Engineer: The target is a DUF4242 domain-containing protein from Thermomonosporaceae, possibly just one domain of it: MLPPTTVYLAICLPPGTMPGGLAEIQLAIADAARKVTEAGHPVRYLNGMYMPAQTRLLCVFAAESEEAAHATVDLVRLPYVQMRAITDQWDQGPAPAD
The starting binder is an antibody Fv: VH: EVQLVESGGGLVQPGGSLRLSCAASGFTIVLYEIHWVRQAPGKGLEWIGEIDPLLDSINVHEKFKDRFTISVDKAKNSAYLQMNSLRAEDTAVYYCTRMDFHLTPFGVLSVWGQGTLVTVSS VL: DIQLTQSPSSLSASVGDRVTITCRASESLSDDGENSLQWYQQKPGKAPKLLIYAADNLQSGVPSRFSGSGSGTDFTLTISSLQPEDFATYYCQQNLRGATFGQGTKLEIK
How does it sit?

Analyst: Every structure and outcome here is a computed prediction, with no binding measurements behind it. Numbering runs sequentially along each chain; H: marks heavy-chain residues, L: light-chain residues, and target residues have no prefix.

In CDR-H1, H:Thr28, H:Leu31 and H:Tyr32 gather around helical Glu67, reaching His41, His70 and Ala71. In CDR-H2, H:Leu54 and H:Leu55 cover Leu75, while H:Asp52 joins H:Glu33 in pairing with Arg77. CDR-H3 lies along Asp74 and the loop from Arg77 to Tyr80.

Engineer: What happens to binding with H:Y32F+H:F101I+H:L103A+L:D32Y?

Analyst: It probably deteriorates sharply, and no reliable pose emerges. H:Tyr32 loses the hydroxyl suited to bonding with Glu67, and isoleucine replaces the H:Phe101 ring lying against Asp74 and Arg77. H:Leu103 only grazes Pro79 to begin with, as L:Asp32 does the loop at Pro15. No single swap can be blamed.

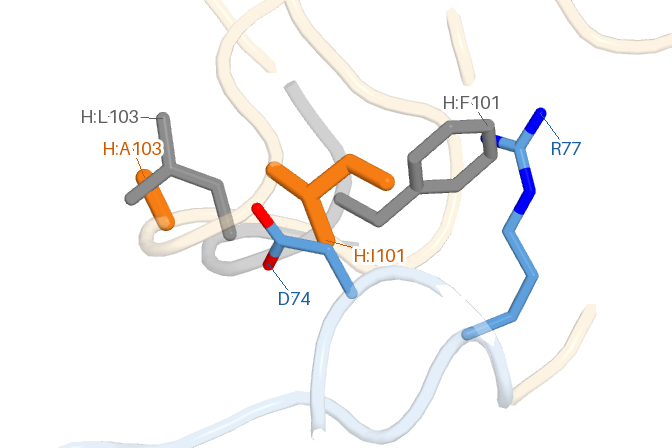
H:F101I and H:L103A near Asp74 and Arg77, with old side chains gray, new ones orange and target residues blue. These views use one predicted model apiece and draw its polar contacts as dashes; the discussion ignores those that don't recur across predictions.

Engineer: If we make H:P105D, do we lose affinity?

Analyst: Yes, predicted affinity falls steeply. H:Pro105 rests on Pro79; aspartate touches both Pro79 and Arg77 but forms no salt bridge. The likely costs are a charge against a nonpolar ring and the loss of proline's stiffening of CDR-H3.

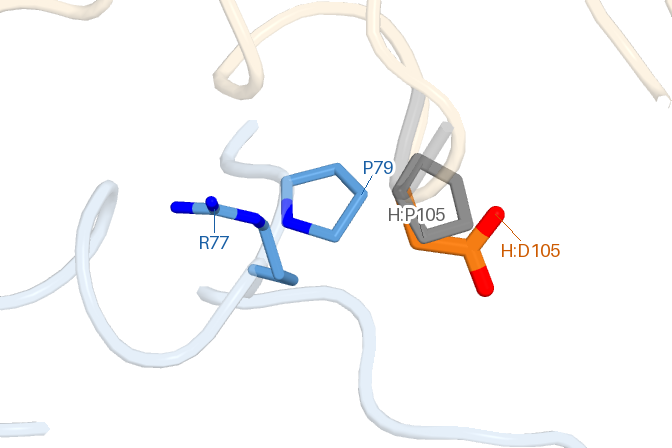
H:P105D beside Arg77 and Pro79.

Engineer: After H:L54A+H:H102K, does the mutant bind more or less avidly?

Analyst: Far less avidly, the prediction suggests, and its placement is uncertain. Alanine shortens the leucine covering Val36 and Leu75. Lysine replaces a histidine that nestles against His70 and Tyr80 while its backbone bonds to Asp74 and Tyr80. Either loss could matter.

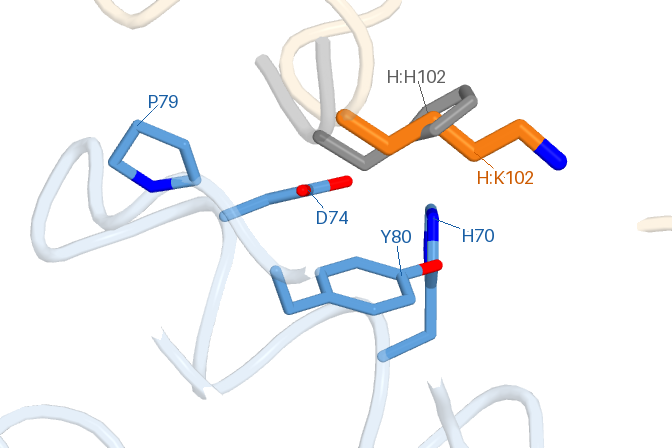
H:H102K with His70, Asp74, Pro79 and Tyr80.

Engineer: What does H:Y32R do to binding?

Analyst: It probably stays level. Tyrosine hydrogen-bonds to Glu67 and leans on Glu67 and His70; arginine instead hydrogen-bonds to His70. The exchange looks even, so tyrosine itself seems dispensable here.

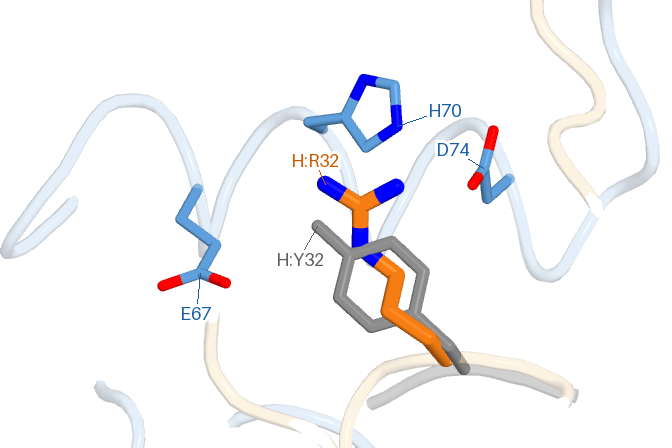
H:Y32R among Glu67, His70 and Asp74.

Engineer: Does H:F27L+H:T104R cost us affinity?

Analyst: Yes, predicted affinity falls. H:27 brushes Glu67 and H:104 brushes Pro79 both before and after, so the contacts don't explain the drop.

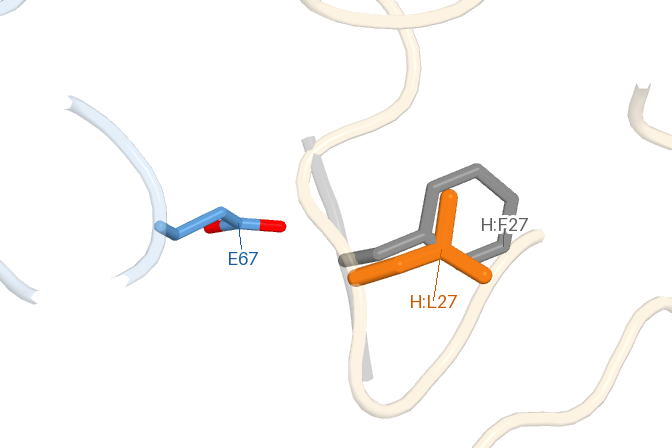
H:F27L near Glu67.

Engineer: Is binding tighter or weaker after H:T104P?

Analyst: It is predicted to be much weaker, with no dependable pose. Threonine hardly meets Pro79, so I suspect the backbone: proline removes an amide hydrogen and restricts the shapes CDR-H3 can take.

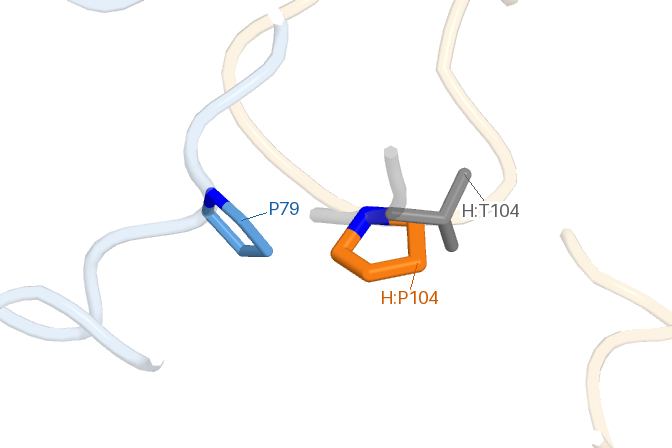
H:T104P near Pro79.

Engineer: What happens with H:L31F+H:F101L+H:T104R+L:D32Q?

Analyst: Binding probably deteriorates badly, and the complex cannot be placed with confidence. Phenylalanine may crowd the space H:Leu31 fills among His41, Glu67 and Ala71, while H:101 loses its ring against Asp74 and Arg77. The other swaps alter glancing contacts, and the effects can't be separated.

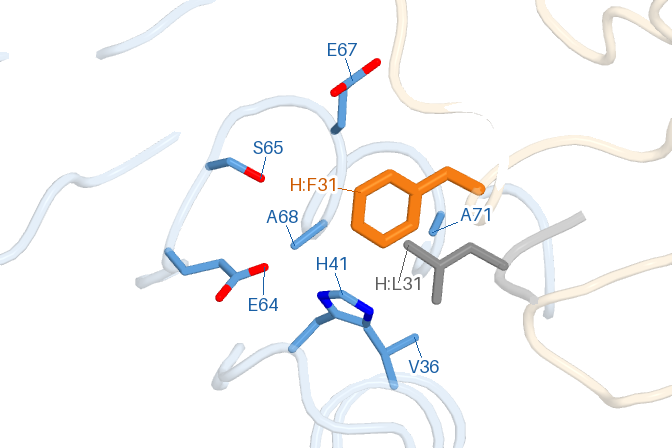
H:L31F with surrounding target residues, including Val36, His41, Glu67 and Ala71.

Engineer: If we make H:T28G, do we lose affinity?

Analyst: Yes, a great deal is predicted to go, along with any convincing pose. Threonine sits against His41 and bonds to Glu67 through both side chain and backbone. Glycine could still offer the backbone bond, but having no side chain may leave CDR-H1 too flexible to hold it.

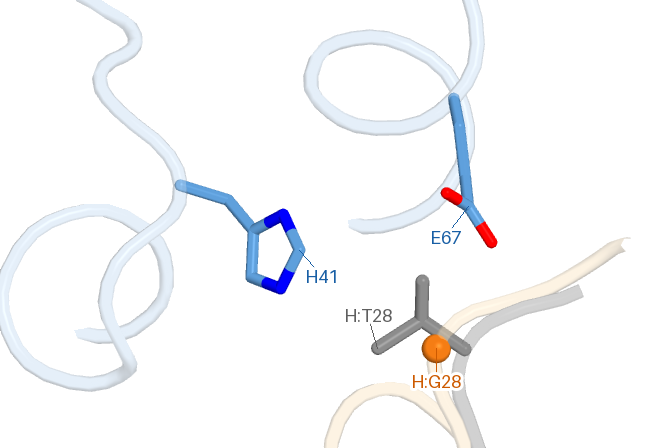
H:T28G beside His41 and Glu67.

Engineer: After H:L55I+H:F101G, is binding more or less avid?

Analyst: Less avid, the modelling suggests. Isoleucine only skims Lys35 and Leu75, and glycine trades the ring's packing for a backbone bond to Asp74. H:His102 gains a bond to Asp74 and H:Phe106 one to Arg77, but the links from H:Tyr32 to Glu67 and H:Asp52 to Arg77 vanish. The new bonds apparently don't repay the losses.

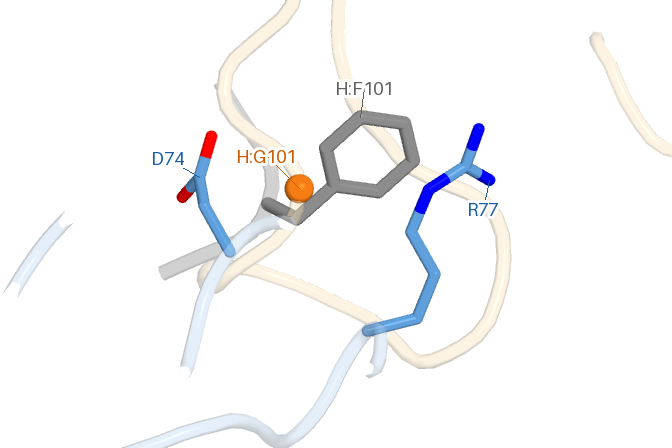
H:F101G next to Asp74 and Arg77.

Engineer: What becomes of binding with H:L31H+H:L55E+H:H102N+H:P105L?

Analyst: It probably deteriorates severely, leaving no trustworthy pose. The leucines against Ala71 and Leu75 turn polar, the histidine ring against Tyr80 goes, and so does the proline on Pro79. With all the heavy-chain CDRs disturbed, this says little about any one swap.

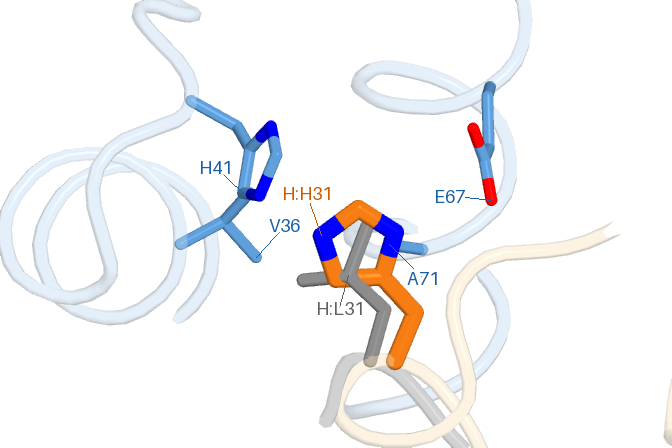
H:L31H amid Val36, His41, Glu67 and Ala71.

Engineer: Do we give up affinity with H:L55N?

Analyst: No, we are predicted to gain it, and this mutant becomes the incumbent. Leucine presses on Leu75, whereas asparagine lightly touches Lys35, Leu75 and Arg77. No new bond explains the gain, though a polar side chain may suit a spot flanked by positive charges.

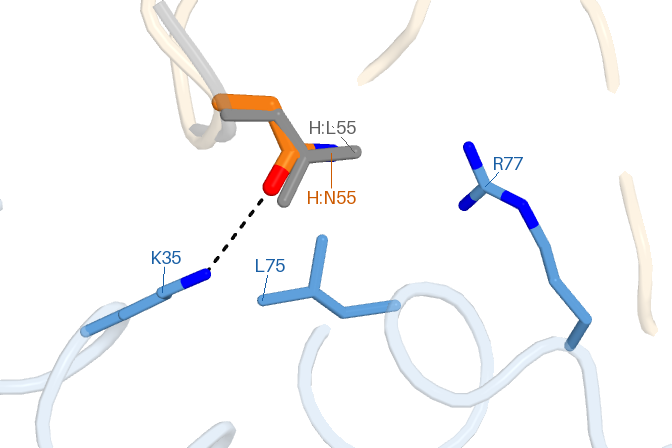
H:L55N with Lys35, Leu75 and Arg77.

Engineer: Does H:T28R+H:F101V make binding more or less avid?

Analyst: Much less avid than the incumbent's, by prediction, and the pose is unresolved. Arginine might seem a partner for Glu67, but it is bulky for threonine's place beside His41. Valine also removes the ring against Asp74 and Arg77, so either could be responsible.

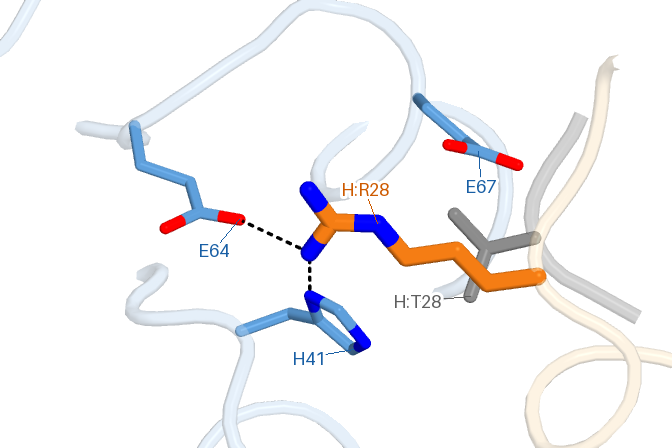
H:T28R near His41, Glu64 and Glu67.

Engineer: What happens with H:D100H?

Analyst: Binding probably deteriorates. H:Asp100 sits close to the like-charged Asp74, and histidine removes that pairing while making only faint contact. The contacts don't account for the loss; aspartate may help shape CDR-H3.

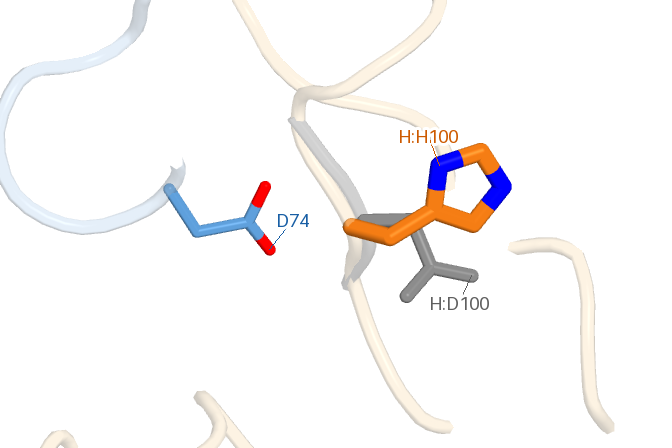
H:D100H beside Asp74.

Engineer: If we make H:T28A+H:D52Y, does affinity drop?

Analyst: No, predicted affinity rises, and both swaps join the incumbent. Alanine gives up threonine's His41 packing and side-chain bond but keeps the backbone bond to Glu67. H:Tyr52 exchanges the Arg77 salt bridge for packing on Leu75 and a hydrogen bond to its backbone. H:Asn55 also settles against Leu75, and H:Pro105 against Arg77. Better coverage of Leu75 is a plausible cause, though neither swap is isolated.

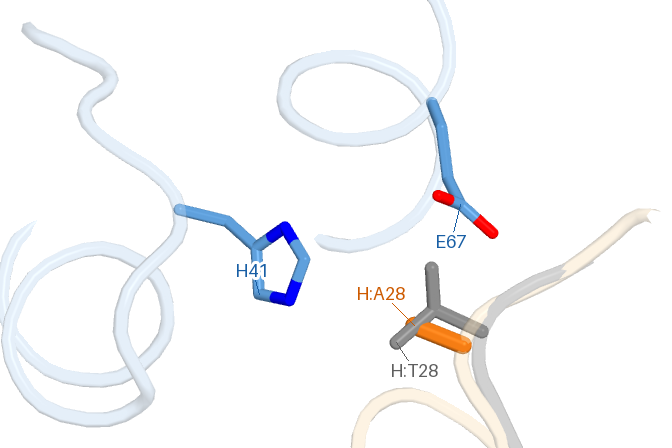
H:T28A beside His41 and Glu67.

Engineer: After H:Y32R+H:D100R+H:H102F+L:D32T, is binding more or less avid?

Analyst: Far less avid, the prediction indicates. H:Arg32 forms a salt bridge with Asp74 but leaves Glu67, and H:Arg100 finds no lasting partner. H:Phe102 lies on Tyr80 and Val81 without histidine's backbone bonds, and H:Leu103 takes over the bond to Tyr80. H:Phe101 loses a backbone bond to Asp74 that it has in the incumbent, as L:32 does with Gly16. CDR-H3 seems to slip along the target, which may outweigh the salt bridge.

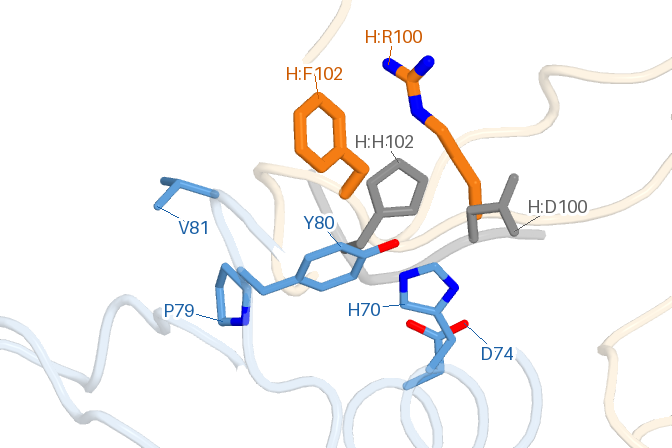
H:H102F and H:D100R with His70, Asp74, Pro79, Tyr80 and Val81.

Engineer: What happens with H:Y32W+H:N55E+H:L109F+L:S30I?

Analyst: Binding probably improves, and the incumbent takes on all these swaps. Tryptophan keeps tyrosine's contacts with Glu67 and His70, and its larger ring reaches Ala71 and Asp74. H:Glu55 stays against Leu75 and adds a salt bridge to Arg77. H:Ala28 now meets His41, and H:Leu31 meets Val36. H:109 and L:30 make no persistent target contact before or after. The tryptophan and glutamate are the likeliest contributors, but that is inference.

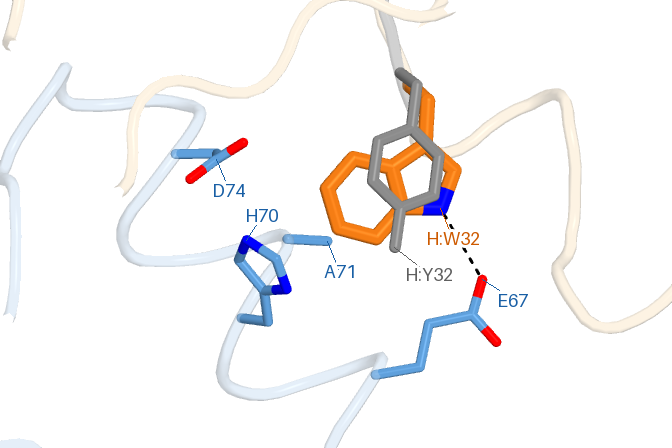
H:Y32W against Glu67, His70, Ala71 and Asp74.

Engineer: Do we lose affinity with H:F27Y+H:L31V?

Analyst: Yes, predicted affinity falls. Where phenylalanine grazes Glu67, H:Tyr27 bonds to His41, Glu64 and Ser65, and H:Arg98 gains salt bridges to Glu67 and Asp74. But valine no longer reaches Val36 or Glu67, and both H:Ala28 and H:Trp32 lose their bonds to Glu67. The incumbent's CDR-H1 fit seems worth more than the new polar contacts.

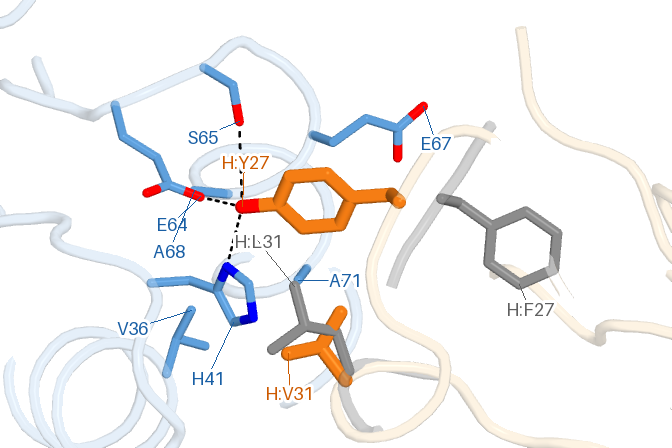
H:L31V and H:F27Y with nearby target residues, including Val36, His41, Glu64, Ser65 and Glu67.

Engineer: After H:W32H+H:F101D, is binding more or less avid?

Analyst: Much less avid, according to the modelling. Histidine keeps the Glu67 bond but loses tryptophan's broad packing. H:Asp101 pairs with Arg77, yet puts a negative charge beside Asp74 and loses the backbone bond to it. Lost packing and repulsion could both contribute.

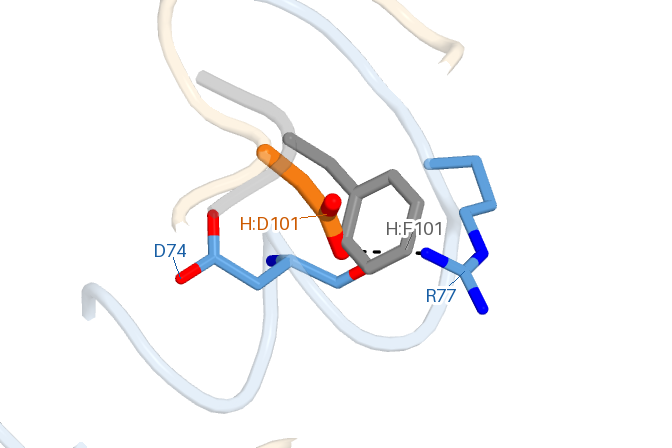
H:F101D beside Asp74 and Arg77.

Engineer: Which design comes out best overall?

Analyst: The incumbent carrying H:T28A+H:Y32W+H:D52Y+H:L55E+H:L109F+L:S30I, which has a confidently modelled interface and is predicted to bind far better than the start: VH: EVQLVESGGGLVQPGGSLRLSCAASGFAIVLWEIHWVRQAPGKGLEWIGEIYPLEDSINVHEKFKDRFTISVDKAKNSAYLQMNSLRAEDTAVYYCTRMDFHLTPFGVFSVWGQGTLVTVSS VL: DIQLTQSPSSLSASVGDRVTITCRASESLIDDGENSLQWYQQKPGKAPKLLIYAADNLQSGVPSRFSGSGSGTDFTLTISSLQPEDFATYYCQQNLRGATFGQGTKLEIK

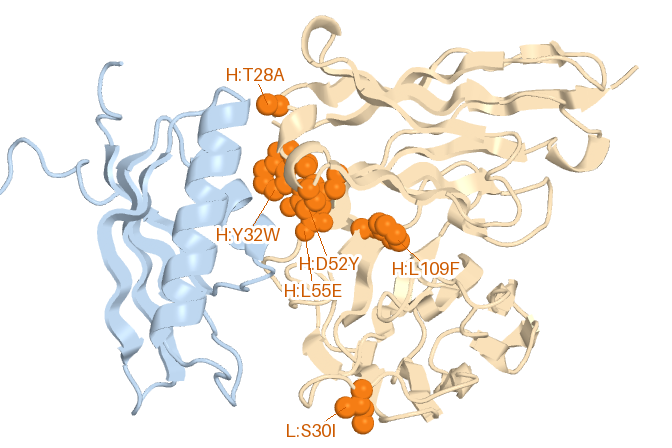
The whole final complex, with the target pale blue, the binder pale orange and side chains that differ from the start as orange spheres.

Engineer: So what does this target want from a binder?

Analyst: Along the Glu67 helix, the predictions favor a small residue at H:28 whose backbone bonds to Glu67, leucine at H:31, and a broad, hydrogen-bonding ring such as tryptophan at H:32. Around Leu75 and Arg77, they favor tyrosine at H:52, leucine at H:54, and a polar or acidic residue at H:55, with H:Glu33 also pairing with Arg77. In CDR-H3, they favor keeping H:Asp100, the H:Phe101 ring against Asp74 and Arg77, H:His102 with its backbone bond to Tyr80, and H:Pro105 on Pro79. Several of these preferences rest on combined swaps and are tentative.

They argue against glycine at H:28, histidine at H:100, proline at H:104 and aspartate at H:105. Every mutant that replaces H:Phe101 also fares worse, though always alongside other swaps. Above all, they disfavor adding salt bridges or hydrogen bonds at the expense of the packing and backbone bonds that seat CDR-H1 and CDR-H3.